The site on this Staphylococcus M24 family metallopeptidase poses a mixed chemical problem: a loop with exposed backbone and acidic side chains lies beside strands and helices bearing both aliphatic and polar groups. A binder must bury nonpolar surface while compensating the polar groups it removes from water. All structures here are computed, as is every verdict on whether a mutation strengthens, weakens or maintains binding.

Target sequence: MIVKTDEELQALKEIGYICAKVRDTMKEATKPGVTTRELDHIAKDLFEEHGAISAPIHDENFPGQTCISVNEEVAHGIPGKRVIREGDLVNIDVSALKNGYYADTGISFVVGKSDQPLKQKVCDVANNINKVGCILCGGVGGGGRMGYI

Starting minibinder, 72 residues: MRRIIIEDEDGNLLFILRQDKNGTIRLIEEYDKDGNPLDEEERVVGILILQMIFEHGIIPPGMPFKIRYVDD

Co-folded model of the target and the binder:
Amino acid sequence: MIVKTDEELQALKEIGYICAKVRDTMKEATKPGVTTRELDHIAKDLFEEHGAISAPIHDENFPGQTCISVNEEVAHGIPGKRVIREGDLVNIDVSALKNGYYADTGISFVVGKSDQPLKQKVCDVANNINKVGCILCGGVGGGGRMGYI
Amino acid sequence: MRRIIIEDEDGNLLFILRQDKNGTIRLIEEYDKDGNPLDEEERVVGILILQMIFEHGIIPPGMPFKIRYVDD
């Protein structure tokens, strides 16, 4: 997983940008009343628009474009009929590939404008830790686990 | 279905997780080192730590956990 050329670096930046855009768009759309399936359709549309494909689907035949884990679901939440509610703790994990280069990024947040600013502050700190960890991993086509720009 | 047991380095039970047949990992039980249930803030921190480990594959620095798997 060592980046050796400017072309490899640019390919990683490209898929990293796409995954970050998907992540941020899904977070912006997460409101009380939406389903996790509706959120996942945003990822599908953006992946198609940018020529990327879901890594969970491609590599593991996962039944969703992204992992969306709510409250007690701590990993591999399957997009579906679950309806988002005010105060939910939501993790969105976006992993995709383009031209054999992978990126993986995620975000955790509390839905709505809660009067629990400490809970939101804890999510902000954890998101920054995950972002730093993903950046340090780097990736190469056909084998990257973590790539985050 | 599988249970995942997480303890601190002293053997205190911290988390019990369950992995469903579909692969989703869920938090079932959570405790502090004294065996008391976590409050809301502590629960959020615990969930975020578990997400780092199981969703993102990142080992939190300074948190040596013992993880064991129990098949049902």

The binder initially lays its third strand along target residues E72 to H76 and its helix across target V74, L89 and V122. Each candidate is made from, and compared with, the best design so far, called the reference. Mutated positions always belong to the binder.

## Candidate 1

The mutations are E to M at position 41 and L to E at position 50, helix sites touching target L118 and V74, respectively. Following them, the binder is predicted to bind much more weakly. No reliable pose emerges, although a carboxylate beside V74 is a plausible liability.

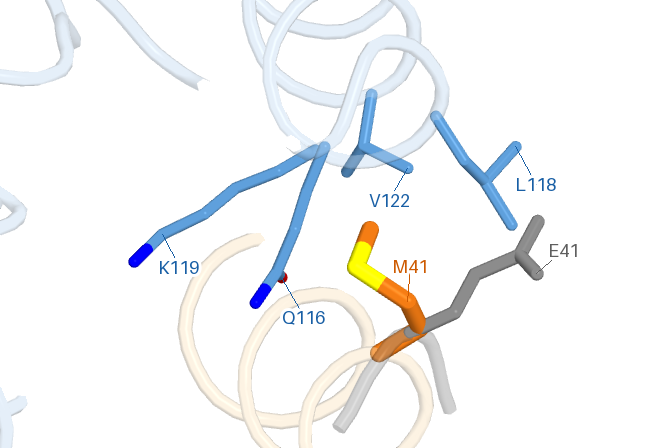
E to M at position 41 near target L118 and V122, with the old side chain gray, the new one orange and target residues blue. Dashes in these pictures mark polar contacts in a single prediction; the text follows the consensus of the predictions, so the two can differ.

## Candidate 2

The helix receives I to V at position 47, which contacts target V74 and L89, and E to R at position 55, which contacts target A75, H76 and D93. This binder is a weaker predicted hit than the reference. V47 retains only L89, while R55 hydrogen-bonds to target N91. Lost packing may outweigh the relief of repulsion from D93.

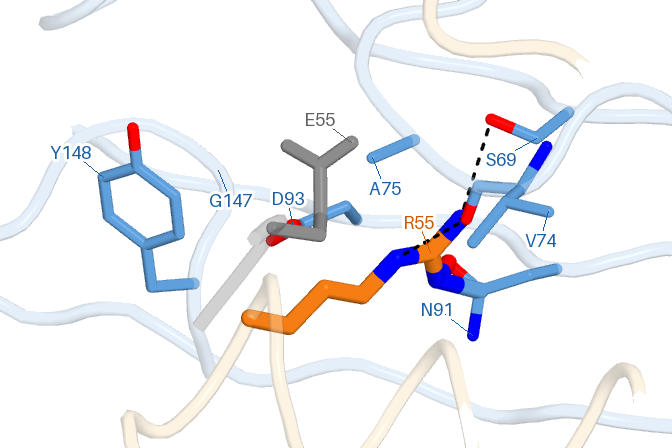
E to R at position 55, with target N91, D93 and Y148.

## Candidate 3

This candidate combines I to E at position 25, V to A at position 45 and Q to E at position 51. I25 rests on target V74 and A75, V45 meets target V122, and Q51 hydrogen-bonds to target S108. The complex is predicted to be far less stable. The binder cannot be placed reliably, possibly because two more carboxylates would need burying.

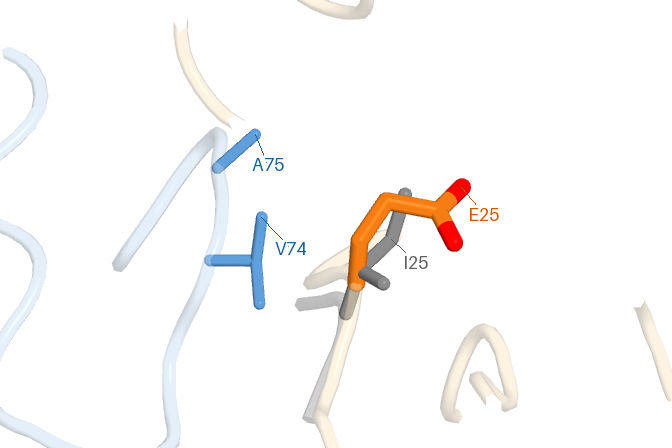
I to E at position 25, with target V74 and A75.

## Candidate 4

The mutations are N to M at position 22, I to W at position 25 and I to Y at position 58. N22 touches target I78, I25 covers target V74 and A75, and I58 grazes target N130. Weaker binding is predicted. W25 preserves the backbone pairing, but binder G23 loses its hydrogen bond to target H76, suggesting that the bulky indole displaces the strand.

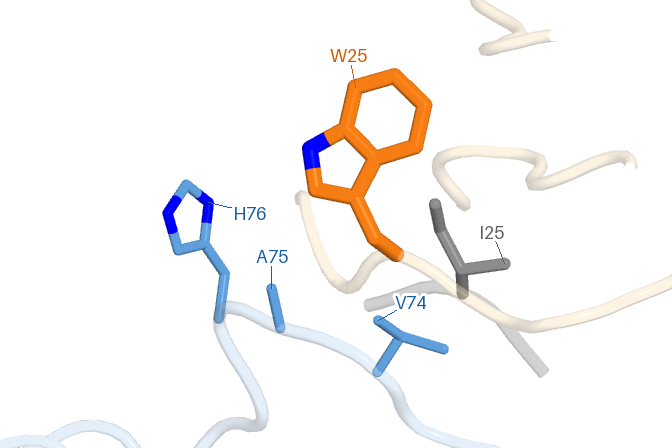
I to W at position 25, with target V74, A75 and H76.

## Candidate 5

L to E at position 27, whose backbone pairs with target E72, accompanies E to Y at position 41, which touches target L118. The result is a much weaker predicted hit than the reference. No dependable pose is obtained, so repulsion between binder E27 and the acidic target loop remains a conjecture.

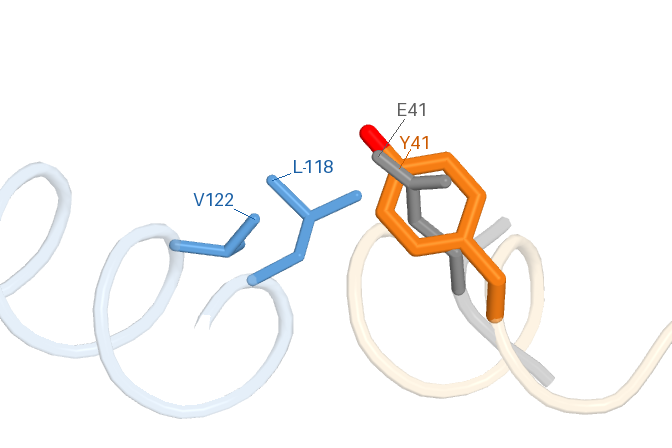
E to Y at position 41, overlaid on the earlier pose beside target L118 and V122.

## Candidate 6

The mutations are N to R at position 22, V to A at position 45 and E to I at position 55. The original residues contact target I78, V122 and the A75, H76 and D93 patch, respectively. Following these mutations, the modelled complex is more stable, and all three enter the reference.

In a shifted pose, R22 retains I78, A45 reaches target V122 and V125, and I55 lies against A75. Removing a carboxylate beside D93 probably helps, although no mutation is tested alone.

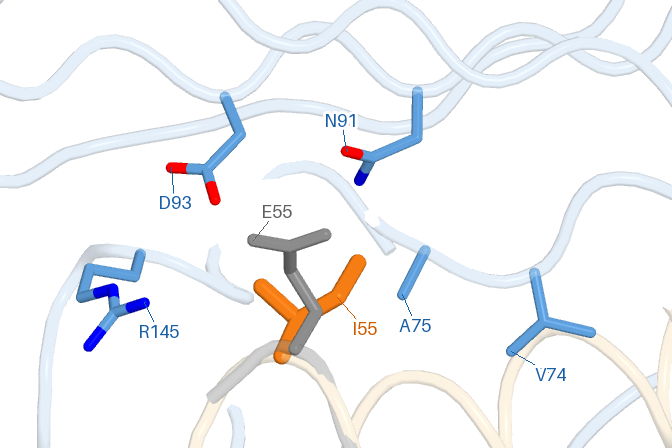
E to I at position 55 near target A75 and D93, with the old binder overlaid on the new pose.

## Candidate 7

L to Y at position 14, which lacks a steady contact, joins L to K at position 48 and M to Y at position 52. L48 contacts target L118, V122 and I149, and M52 contacts target L136 and M146. This binder is expected to bind much more weakly. Y52 moves to target I129, while K48 lies among target L89, F109 and V122. Its hydrogen bond to the target S108 backbone probably cannot repay the burial of a charge.

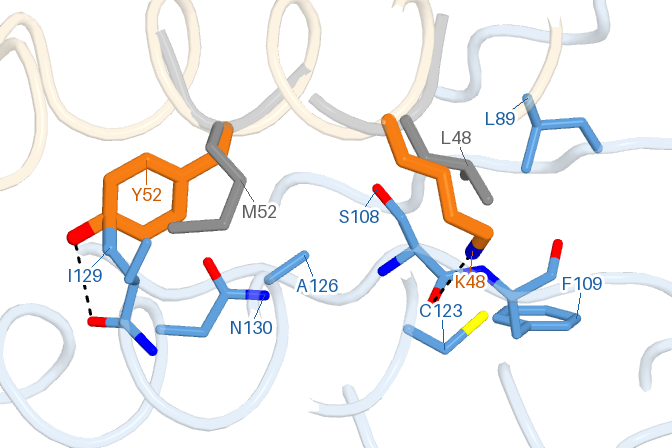
L to K at position 48 and M to Y at position 52 near target S108 and I129, both binders shown in the new pose.

## Candidate 8

F to W at position 15 and L to E at position 38, neither in steady contact, accompany L to M at position 48, on the target's L118 and V122 patch. The binder is a far weaker computed hit. M48 retains only V122, suggesting that flexible methionine fills this space less well than branched leucine.

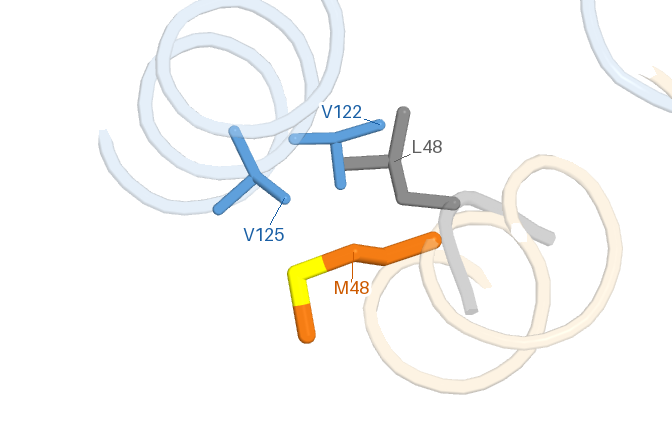
L to M at position 48 near target V122 and V125, both binders shown in the new pose.

## Candidate 9

The mutations are E to K at position 42, L to A at position 48 and F to Y at position 54. E42 touches target V125, L48 occupies the same aliphatic patch, and F54 skims target V74 to H76. The modelled complex is much less stable. K42 loses contact and A48 keeps only target V122, consistent with an underfilled helix interface.

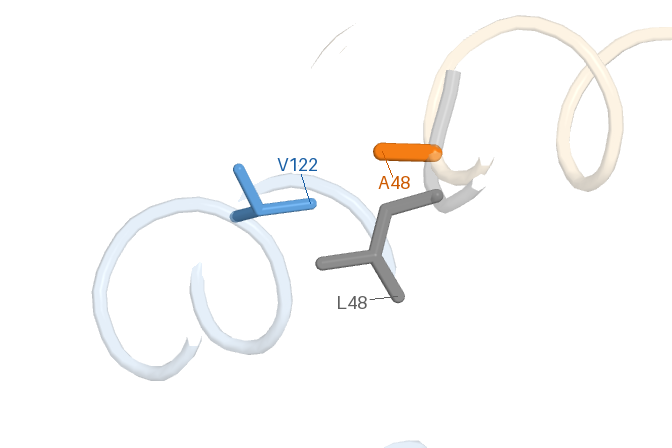
L to A at position 48 near target V122, both binders shown in the new pose.

## Candidate 10

This candidate carries T to S at position 24, M to L at position 52 and I to R at position 55. T24 contacts target E73 and H76, M52 target L136 and M146, and I55 target A75. Binding is predicted to weaken greatly. S24 keeps only its hydrogen bond to H76, L52 disengages, and R55 merely brushes target N91. Cumulative loss of packing is the likely cause.

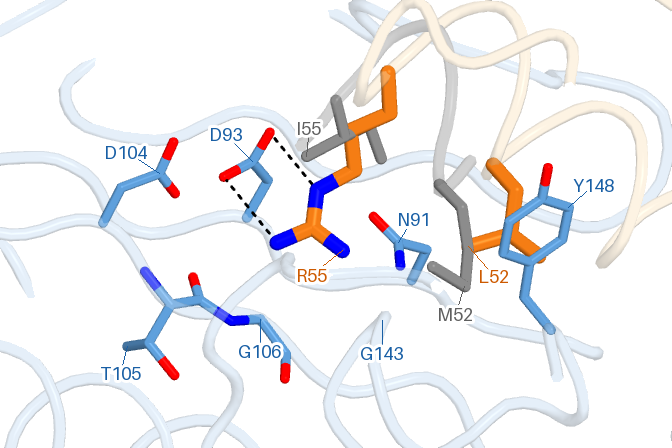
I to R at position 55 and M to L at position 52, with target N91, D93 and D104.

## Candidate 11

The mutations are L to Y at position 27, L to V at position 50 and I to T at position 55, at sites contacting target E72, V74 and A75, respectively. This is a much weaker predicted hit than the reference. The first two contacts persist, but T55 exchanges A75 for target D93. The smaller helix side chains may seat the binder less snugly.

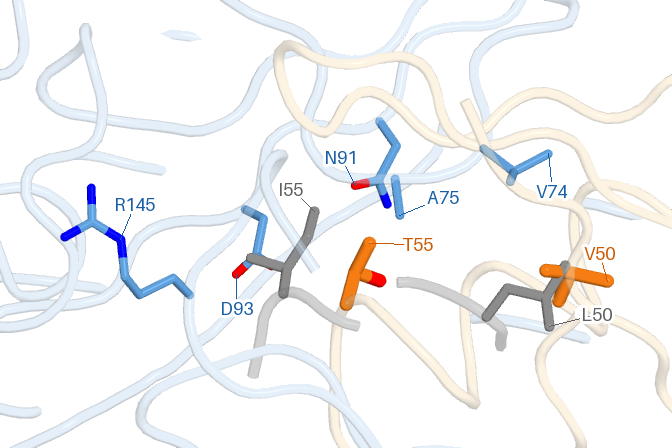
I to T at position 55 and L to V at position 50, with target V74, A75 and D93.

## Candidate 12

V to R at position 44, which touches target L89, accompanies H to R at position 56, which contacts target R145 and M146. The complex is predicted to be about equally stable, so the reference stands. R44 hydrogen-bonds to the target G87 backbone, and R56 forms salt bridges with target D93 and D104. Losing the L89 contact and the bridge from binder E41 to target K121 may offset these gains.

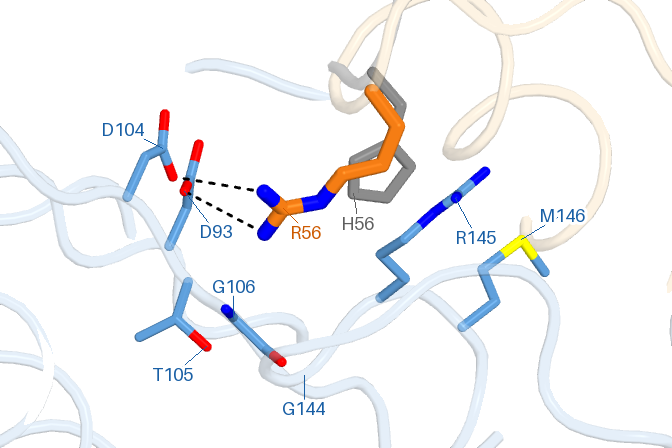
H to R at position 56, with target D93, D104 and R145.

## Candidate 13

The mutations are D to E at position 32, A to G at position 45 and I to M at position 47. D32 grazes target I129, A45 meets target V122 and V125, and I47 touches target L89. The binder is expected to bind far more weakly. E32 and G45 lack steady contacts, and M47 moves to target V74. Glycine probably costs both packing and helix stability.

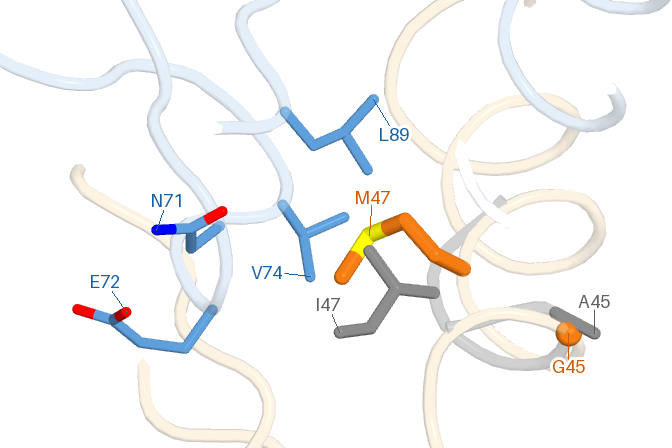
I to M at position 47 and A to G at position 45, with target V74 and L89 and both binders in the new pose.

## Candidate 14

This candidate combines I to R at position 25, V to M at position 44 and M to V at position 52, whose target partners include A75, L89 and L136, respectively. It is a much weaker computed hit. R25 maintains the strand pairing and M44 retains L89, but V52 loses contact. Valine's short reach and low helix propensity may contribute.

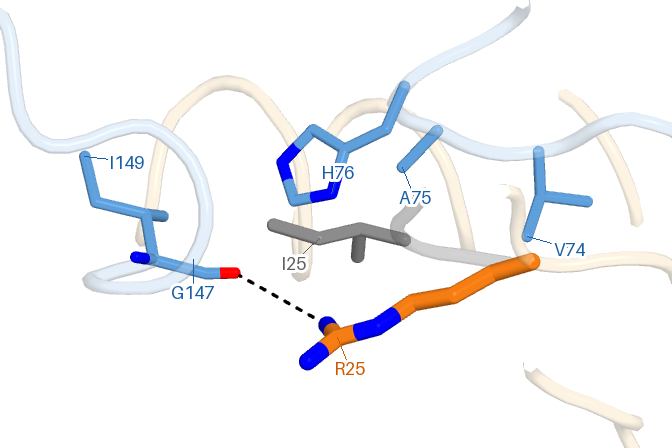
I to R at position 25, with target V74, A75 and H76.

## Candidate 15

G to L at position 23, whose backbone bonds to target H76, joins P to W at position 60 and M to E at position 63, loop sites touching target I135 and V132. The modelled complex is far less stable. All three contacts disappear, and L23 instead meets target F62 and I78. A side chain here may obstruct the strand's close approach.

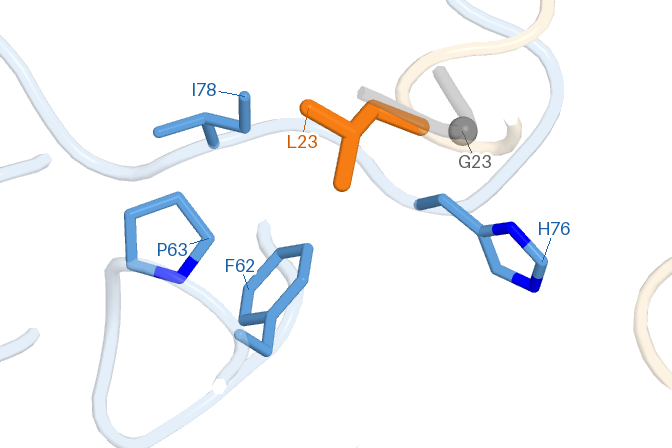
G to L at position 23, with target F62, H76 and I78.

## Candidate 16

The mutations are R to L at position 26, which forms a salt bridge with target E73, and I to M at position 47, which rests on target L89. Following them, the binder is predicted to bind more weakly. L26 touches target E72 and E73 without balancing their charge, and M47 makes only glancing contacts. Either loss could explain the decline.

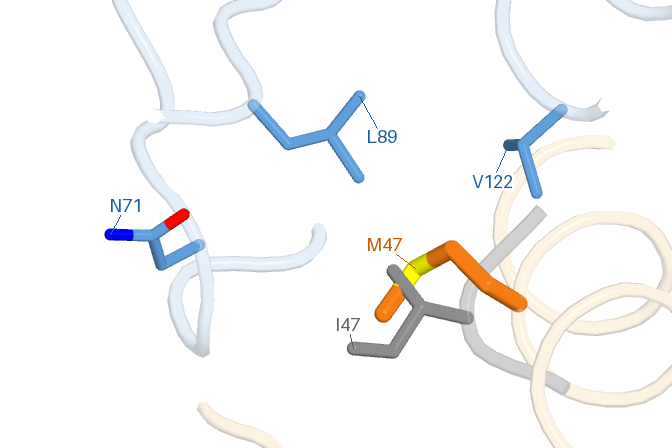
I to M at position 47 near target N71, L89 and V122, both binders shown in the new pose.

## Candidate 17

T to N at position 24, against target E73 and H76, accompanies H to Q at position 56, against target R145 and M146. The binder is a far weaker predicted hit. N24 keeps only the hydrogen bond to the H76 backbone, and Q56 scarcely reaches target Y148. Polarity alone apparently cannot replace the original fit.

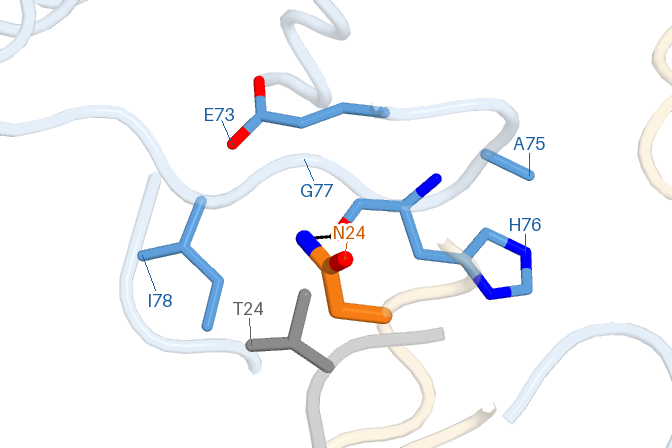
T to N at position 24, with target E73 and H76.

## Candidate 18

The mutations are E to S at position 30, a strand site without steady contact, and H to R at position 56, beside target R145 and M146. The complex is predicted to be more stable, and both enter the reference.

R56 again bridges target D93 and D104, and binder Q51 gains a hydrogen bond to the target V74 backbone. Charge pairing probably helps, but candidate 12 forms the same bridges without a net gain. S30 may therefore contribute, although it has no steady contact to show how.

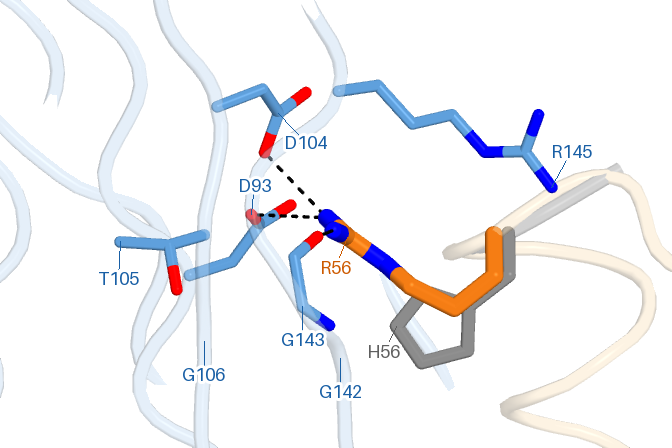
H to R at position 56, with target D93, D104 and R145.

## Candidate 19

V to R at position 44, on target L89, accompanies D to N at position 72, which has no steady partner. The binder is predicted to bind about as strongly as before, and neither mutation is retained. R44 hydrogen-bonds to target N71 and the G87 backbone, plausibly an even exchange for nonpolar packing.

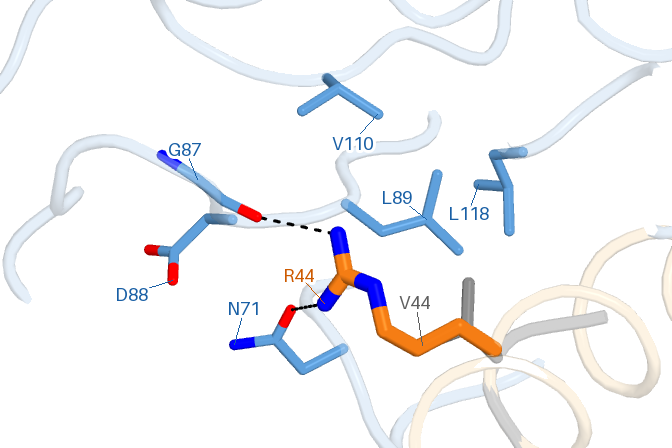
V to R at position 44, with target N71, G87 and L89.

## Final design and site preferences

Candidate 18 is the best design overall, with a confidently modelled interface and much better predicted binding than the start. It carries N to R at position 22, E to S at position 30, V to A at position 45, E to I at position 55 and H to R at position 56.

Final sequence: MRRIIIEDEDGNLLFILRQDKRGTIRLIESYDKDGNPLDEEERVAGILILQMIFIRGIIPPGMPFKIRYVDD

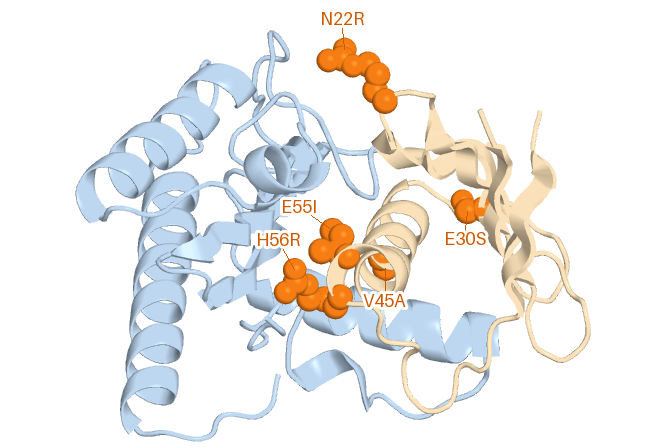
The final complex, with the target pale blue, the binder pale orange and side chains that differ from the start as orange spheres.

The predictions favor a binder strand, positions 23 to 27, hydrogen-bonded along target E72 to H76. Its preferred side chains are glycine at 23 for close approach, threonine at 24 for packing and hydrogen bonding, aliphatic residues at 25 and 27, and arginine at 26 opposite target E73.

On the helix, they favor I47 and L50 against target V74, L48 among target L89, L118 and V122, and the long M52 reaching target L136. Alanine suffices at 45, and 44 accepts valine or arginine. At the more polar patch, they favor neutral Q51 bonding to target V74 and S108, nonpolar I55 over target A75, and cationic R56 facing target D93 and D104.

Because mutations always come in groups, these individual preferences remain inferences. The predictions disfavor candidates that add acids at 25, 27, 50 or 51, enlarge 23 or 25, replace leucine at 48, shorten 52 or put glycine at 45. Placement of charge also appears to matter: arginine reaches the target's aspartate pair from position 56, but forms no such bridges from neighboring 55.